Nanobody mutations against a YdhG-like protein

The nanobody covers a surface of helices and adjoining loops on its target, a YdhG-like domain-containing protein from Chitinophagaceae. Here alanines and prolines lie beside polar and charged side chains.

Target sequence: MRGRVKSLHVKTIDEYIAAFPEPMQRVLSQIRETIHATAPPGVREAIRYSMPTFIFYGNLVHFAAFKHHIGFYPAPVGVEEFREELSGYRTGKGSVQFPLDEPMPLDLIARIVQYRVEQNRRNPTGNPPWYKPGIT

Starting nanobody: QVQLQESGGGLVQAGGSLRLSCAASGSIFRILRTGWYRQAPGKQRELLASISYYGTADYADSVKDRFTISRDNAKNTVYLQINSLKPEDTAVYYCNSKILGRSRTIGDYWGQGTQVTVSS

All structures and effects on binding are computed, from a model's assessment of the interface, rather than measured. Numbering is sequential along each chain, with no antibody scheme. Every trial mutates the parent sequence, the best nanobody so far, whose binding loops are CDR1, CDR2 and CDR3.

Trial 1. Problem: Ile106 in CDR3 rests against target Thr34. What follows from mutating isoleucine 106 to serine? Solution: Predicted binding is greatly reduced, and the parent sequence stays. The variant cannot be placed reliably, perhaps because small, polar serine cannot replace isoleucine's packing against the helix.

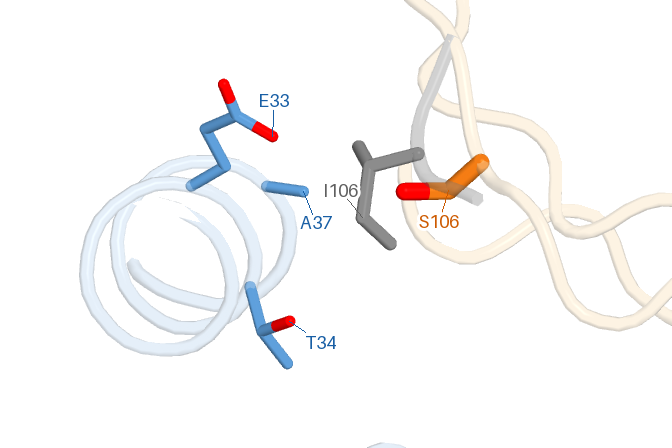
Isoleucine 106 to serine, overlaid on the parent pose, with the old side chain gray, the new one orange, and target Glu33, Thr34 and Ala37 blue. These views use one predicted model apiece and draw its polar contacts as dashes; some don't hold up in repeat predictions, and the text doesn't count them.

Trial 2. Problem: Binder Phe29 contacts target Asp107, Lys98 meets target Ala37, and Leu100 covers target Leu106 and Asp107. What happens on mutating phenylalanine 29 to proline, lysine 98 to arginine and leucine 100 to alanine? Solution: Computed binding goes down sharply, and the set is dropped. No dependable pose emerges. Lost packing is plausible, but no single mutation can be blamed.

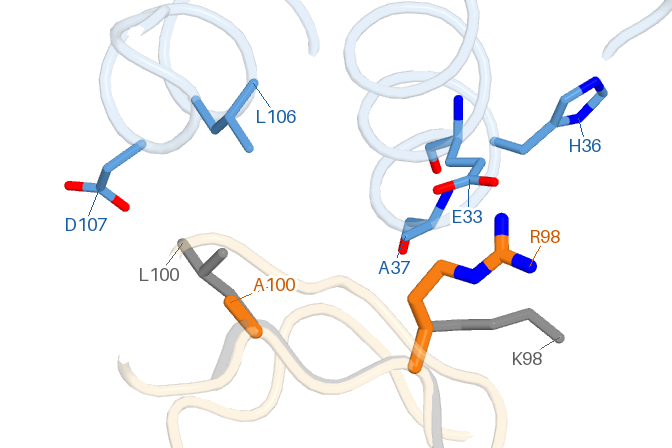
Lysine 98 to arginine and leucine 100 to alanine, overlaid on the parent pose near target Ala37, Leu106 and Asp107.

Trial 3. Problem: Tyr53 in CDR2 has no consistent target contact. Does mutating tyrosine 53 to phenylalanine matter? Solution: Predicted binding is improved, and this becomes the parent sequence. The nanobody shifts position once the hydroxyl is gone, but Phe53 also lacks a steady partner, so its contacts do not explain the gain.

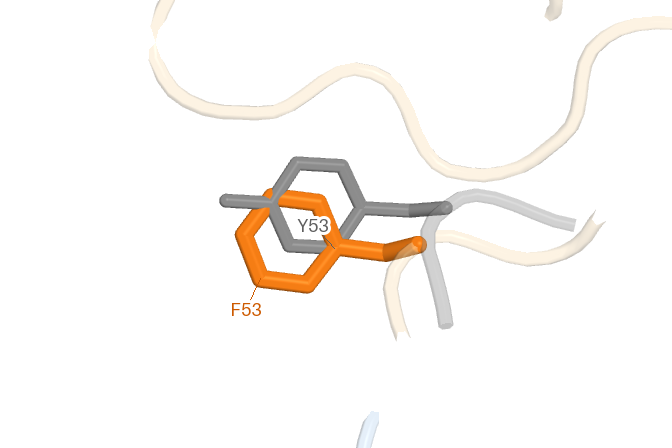
Tyrosine 53 to phenylalanine, with no target residue close enough to draw.

Trial 4. Problem: Binder Phe29 meets target Asp107, and Thr56 meets target Glu118. Arg33 in CDR1 hydrogen-bonds to the target's Thr38 backbone and lies along Ala39 and Pro40. How do phenylalanine 29 to tyrosine, arginine 33 to histidine and threonine 56 to serine fare together? Solution: They are predicted to destabilize the complex greatly and are discarded. The pose is uncertain. Histidine may fall short of the backbone, though its effect is not isolated.

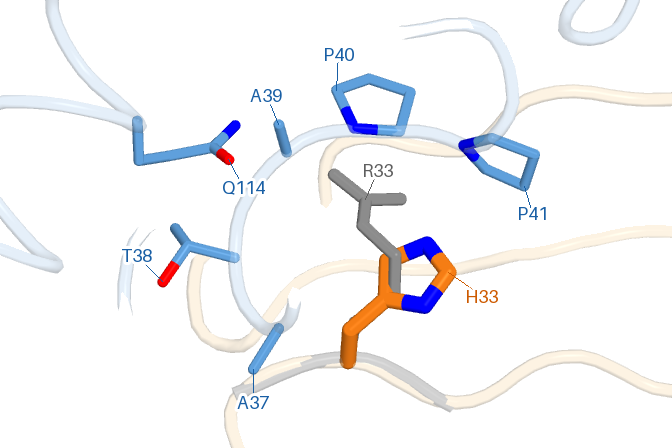
Arginine 33 to histidine, overlaid on the parent pose near target Thr38, Ala39 and Pro40.

Trial 5. Problem: Asp108 in CDR3 makes no lasting target contact. What does aspartate 108 to serine do? Solution: Predicted binding is essentially unchanged, and the parent sequence keeps aspartate. Serine finds no partner either, suggesting that this charge matters little.

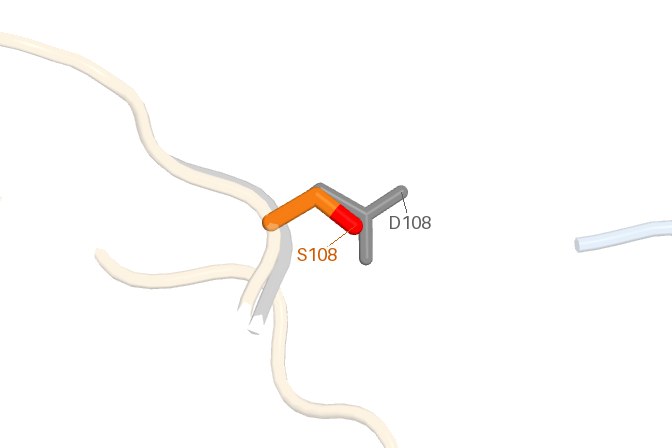
Aspartate 108 to serine, with no target residue within drawing range.

Trial 6. Problem: Asp58 in CDR2 forms a salt bridge with target Arg121, while Lys98 and Leu100 in CDR3 cover target Ala37, Leu106 and Asp107. What comes of aspartate 58 to lysine, lysine 98 to threonine and leucine 100 to tryptophan? Solution: The modelled interface deteriorates severely, and none is kept. No reliable pose remains. Charge repulsion or tryptophan's bulk could contribute.

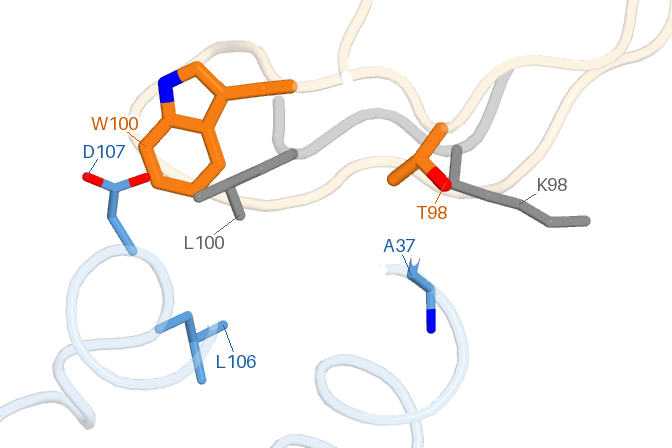
Leucine 100 to tryptophan and lysine 98 to threonine, overlaid on the parent pose near target Ala37, Leu106 and Asp107.

Trial 7. Problem: Binder Asp58 pairs with target Arg121. What is the effect of aspartate 58 to serine alone? Solution: Computed binding goes down steeply, so aspartate stays. The variant has no convincing placement, probably because neutral serine cannot sustain the salt bridge.

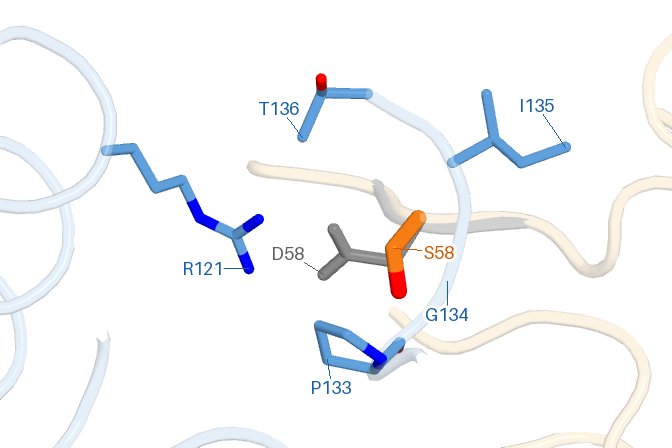
Aspartate 58 to serine, overlaid on the parent pose near target Arg121, Gly134 and Ile135.

Trial 8. Problem: Phe29 in CDR1 leans on target Asp107. How does phenylalanine 29 to asparagine fare? Solution: Predicted binding is much reduced, and the mutation is dropped. Asn29 only grazes that aspartate. Binder Arg104 gains a hydrogen bond to the backbone of target Met104, which apparently cannot make up for the ring's packing.

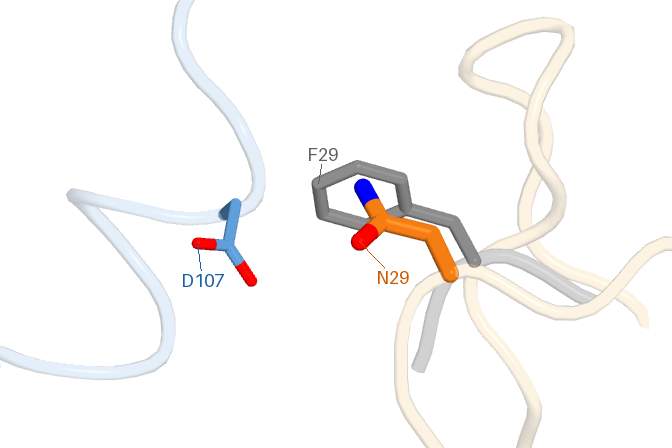
Phenylalanine 29 to asparagine, beside target Asp107.

Trial 9. Problem: Tyr54 in CDR2 lies against target Gln114. What follows from tyrosine 54 to aspartate? Solution: The mutation is predicted to destabilize the complex strongly and is set aside. No trustworthy pose results. A short, charged side chain may lose packing while being costly to shield from water.

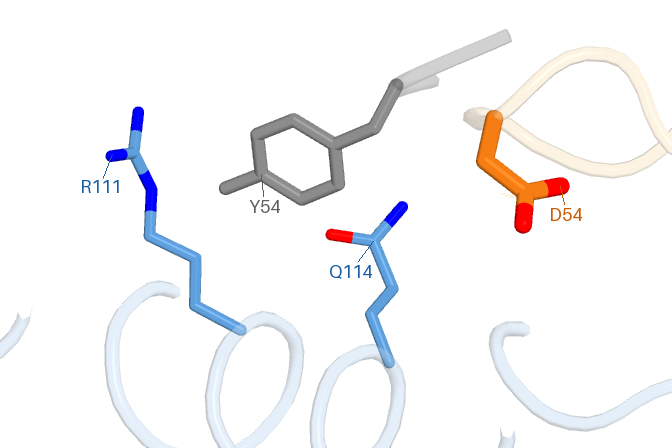
Tyrosine 54 to aspartate, with target Arg111 and Gln114.

Trial 10. Problem: Thr56 in CDR2 touches target Glu118. What does threonine 56 to isoleucine do? Solution: Computed binding goes far down, and threonine remains. Ile56 contacts both Glu118 and Arg121 of the target, but a larger side chain with no hydroxyl probably suits these charged neighbours poorly.

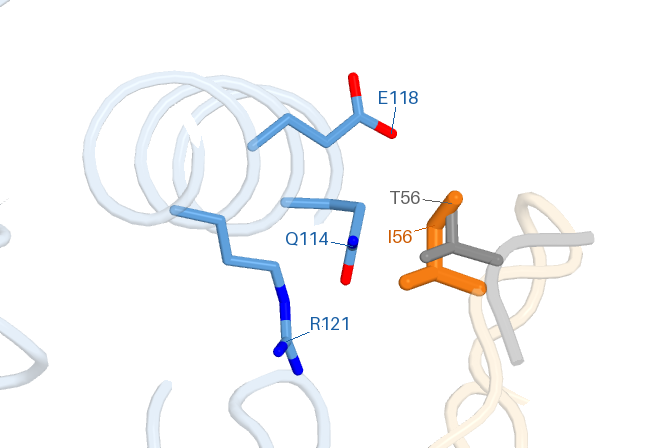
Threonine 56 to isoleucine, among target Gln114, Glu118 and Arg121.

Trial 11. Problem: Tyr59 in CDR2 has no regular target partner. What happens with tyrosine 59 to serine? Solution: Predicted binding is reduced, and the parent sequence stands. In a shifted pose, binder Ser59 brushes target Tyr131, binder Leu47 packs against that ring, and Thr56 hydrogen-bonds to target Gln114. These added contacts do not explain the loss.

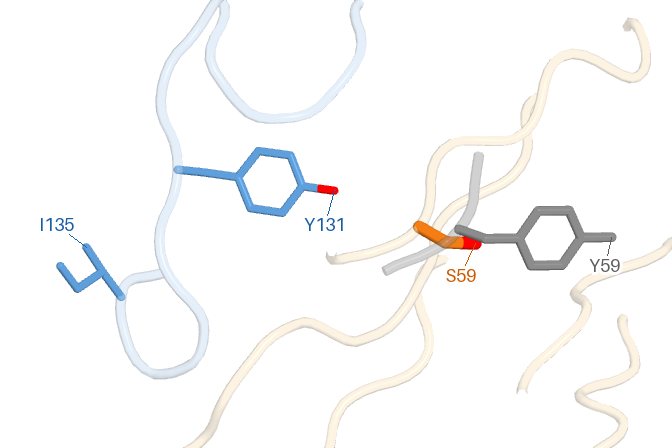
Tyrosine 59 to serine, near target Tyr131 and Ile135.

Trial 12. Problem: Binder Thr56 and Asp58 engage target Glu118 and Arg121, and Ile106 now covers target Glu33 and Thr34. What results from threonine 56 to glutamine, aspartate 58 to glutamine and isoleucine 106 to lysine? Solution: The modelled interface deteriorates greatly, and all are discarded. Placement is unreliable. Losing the salt bridge and nonpolar packing would fit trials 7 and 1, but the effects cannot be separated.

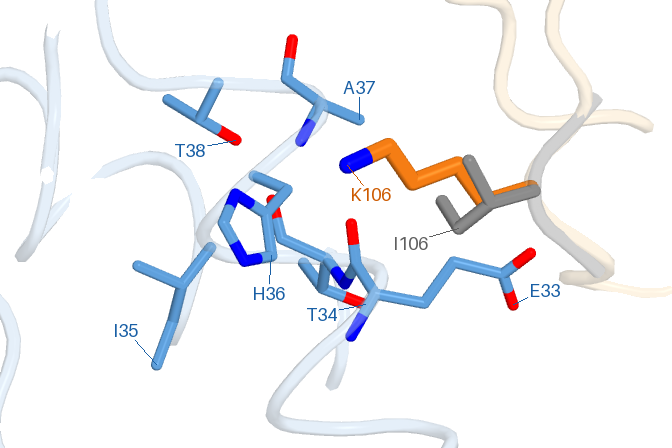
Isoleucine 106 to lysine, overlaid on the parent pose near target Glu33, Thr34 and Ala37.

Trial 13. Problem: Binder Leu32, Thr56 and Asp58 meet target Ala37, Glu118 and Arg121, respectively. How do leucine 32 to valine, threonine 56 to valine and aspartate 58 to glutamate fare? Solution: Predicted binding is sharply reduced, leaving the parent sequence in place. No clear pose emerges although charge is preserved, so side-chain shape or the threonine hydroxyl may matter.

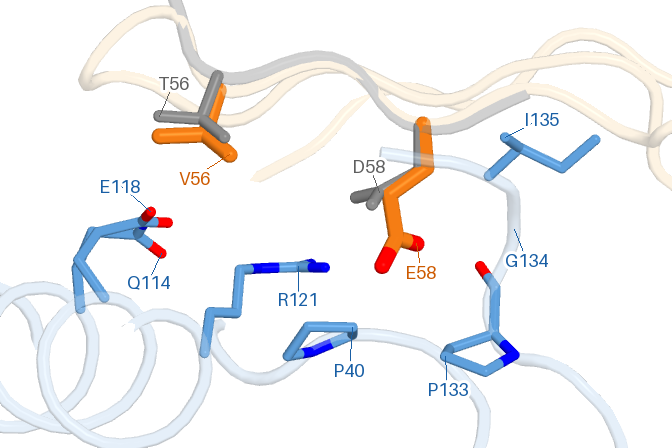
Aspartate 58 to glutamate and threonine 56 to valine, overlaid on the parent pose near target Glu118 and Arg121.

Trial 14. Problem: Binder Tyr54 rests on target Gln114. What follows from tyrosine 54 to leucine? Solution: Computed binding goes up, and Leu54 joins Phe53 in the parent sequence. Leucine keeps the contact, and framework Leu47 gains packing against target Tyr131. Together with trial 9, this suggests that nonpolar bulk matters here and a ring is unnecessary.

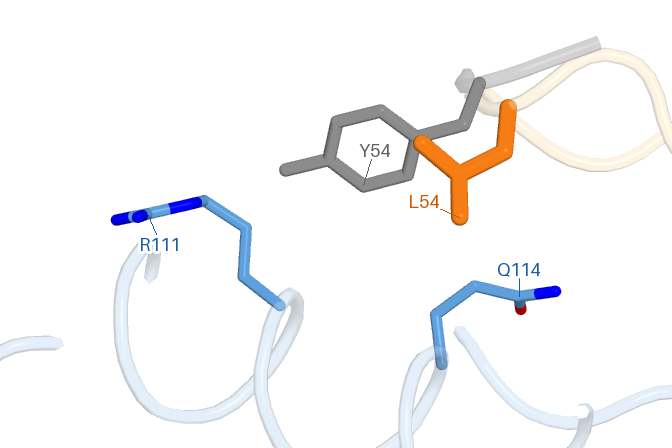
Tyrosine 54 to leucine, with target Arg111 and Gln114.

Trial 15. Problem: Binder Arg33 now hydrogen-bonds to target Gln114 and the backbone of Thr38 and Ala39, while lying along Ala39 and Pro40. What does arginine 33 to serine do? Solution: It is predicted to destabilize the complex severely, so arginine stays. Ser33 bonds to the backbone of target Ala37 instead, the pose moves, and binder Leu47 and Thr56 lose their packing with target Tyr131 and Glu118. Arginine's reach and multiple donors probably hold the nanobody in position.

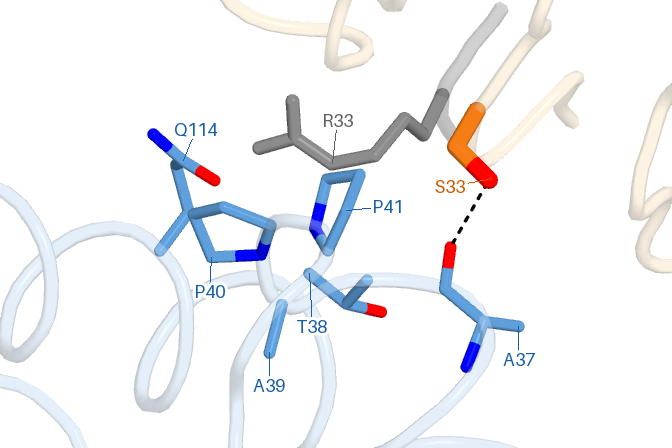
Arginine 33 to serine, beside target Ala37, Thr38, Ala39 and Gln114.

Trial 16. Problem: In CDR3, Ile99 and Gly101 lack steady target contacts, and Arg104 skims target Gln30, Met104 and Leu106. What comes of isoleucine 99 to valine, glycine 101 to threonine and arginine 104 to glutamine? Solution: The modelled interface improves, and all three are kept. Val99 and Thr101 find no steady partner, Gln104 lightly touches target Gln30 and Leu106, and binder Ile106 regains packing with target Glu33. The loop may be better shaped, but no mutation can be credited alone.

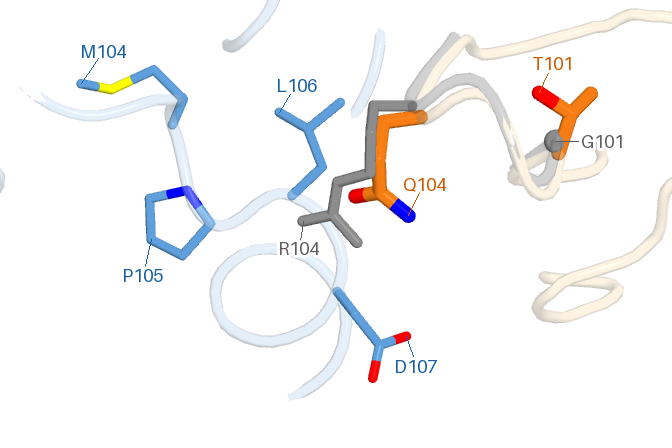
Arginine 104 to glutamine and glycine 101 to threonine, near target Met104, Leu106 and Asp107.

The best design comes from trial 16 and carries Phe53, Leu54, Val99, Thr101 and Gln104. Its predicted binding is greatly improved over the start, and its interface is modelled with confidence.

Final nanobody: QVQLQESGGGLVQAGGSLRLSCAASGSIFRILRTGWYRQAPGKQRELLASISFLGTADYADSVKDRFTISRDNAKNTVYLQINSLKPEDTAVYYCNSKVLTRSQTIGDYWGQGTQVTVSS

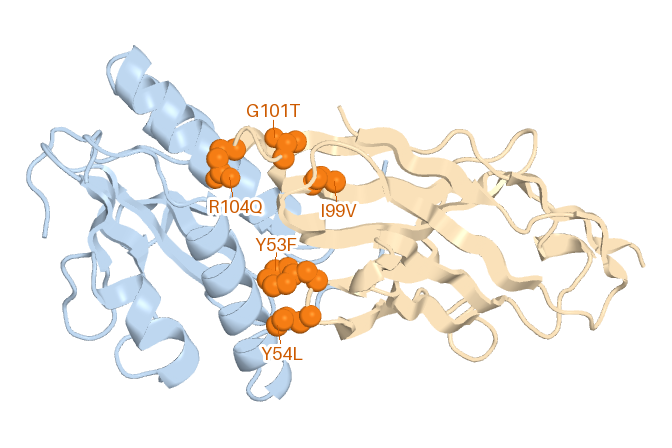
The final complex, with the target pale blue, the binder pale orange and the mutated side chains as orange spheres.

On this target, the predictions favor a binder with two polar anchors: arginine at 33, reaching the backbone of target Thr38 and Ala39, and aspartate at 58, pairing with target Arg121. They also favor small, polar threonine at 56, which hydrogen-bonds to target Glu118 in the final model.

Around these, they favor nonpolar packing: Phe29 on target Asp107, Leu54 on target Gln114, and Ile106 on target Glu33 and Thr34. Phenylalanine is preferred to tyrosine at 53 and ends up against target Ala110, Arg111 and Gln114. Binder Leu32, Lys98 and Leu100 also pack, but are mutated only in combinations, so their individual importance is uncertain. The predictions argue against shortening the anchors to serine, replacing the packing residues or Tyr59 with small polar ones, and putting a larger nonpolar side chain at 56.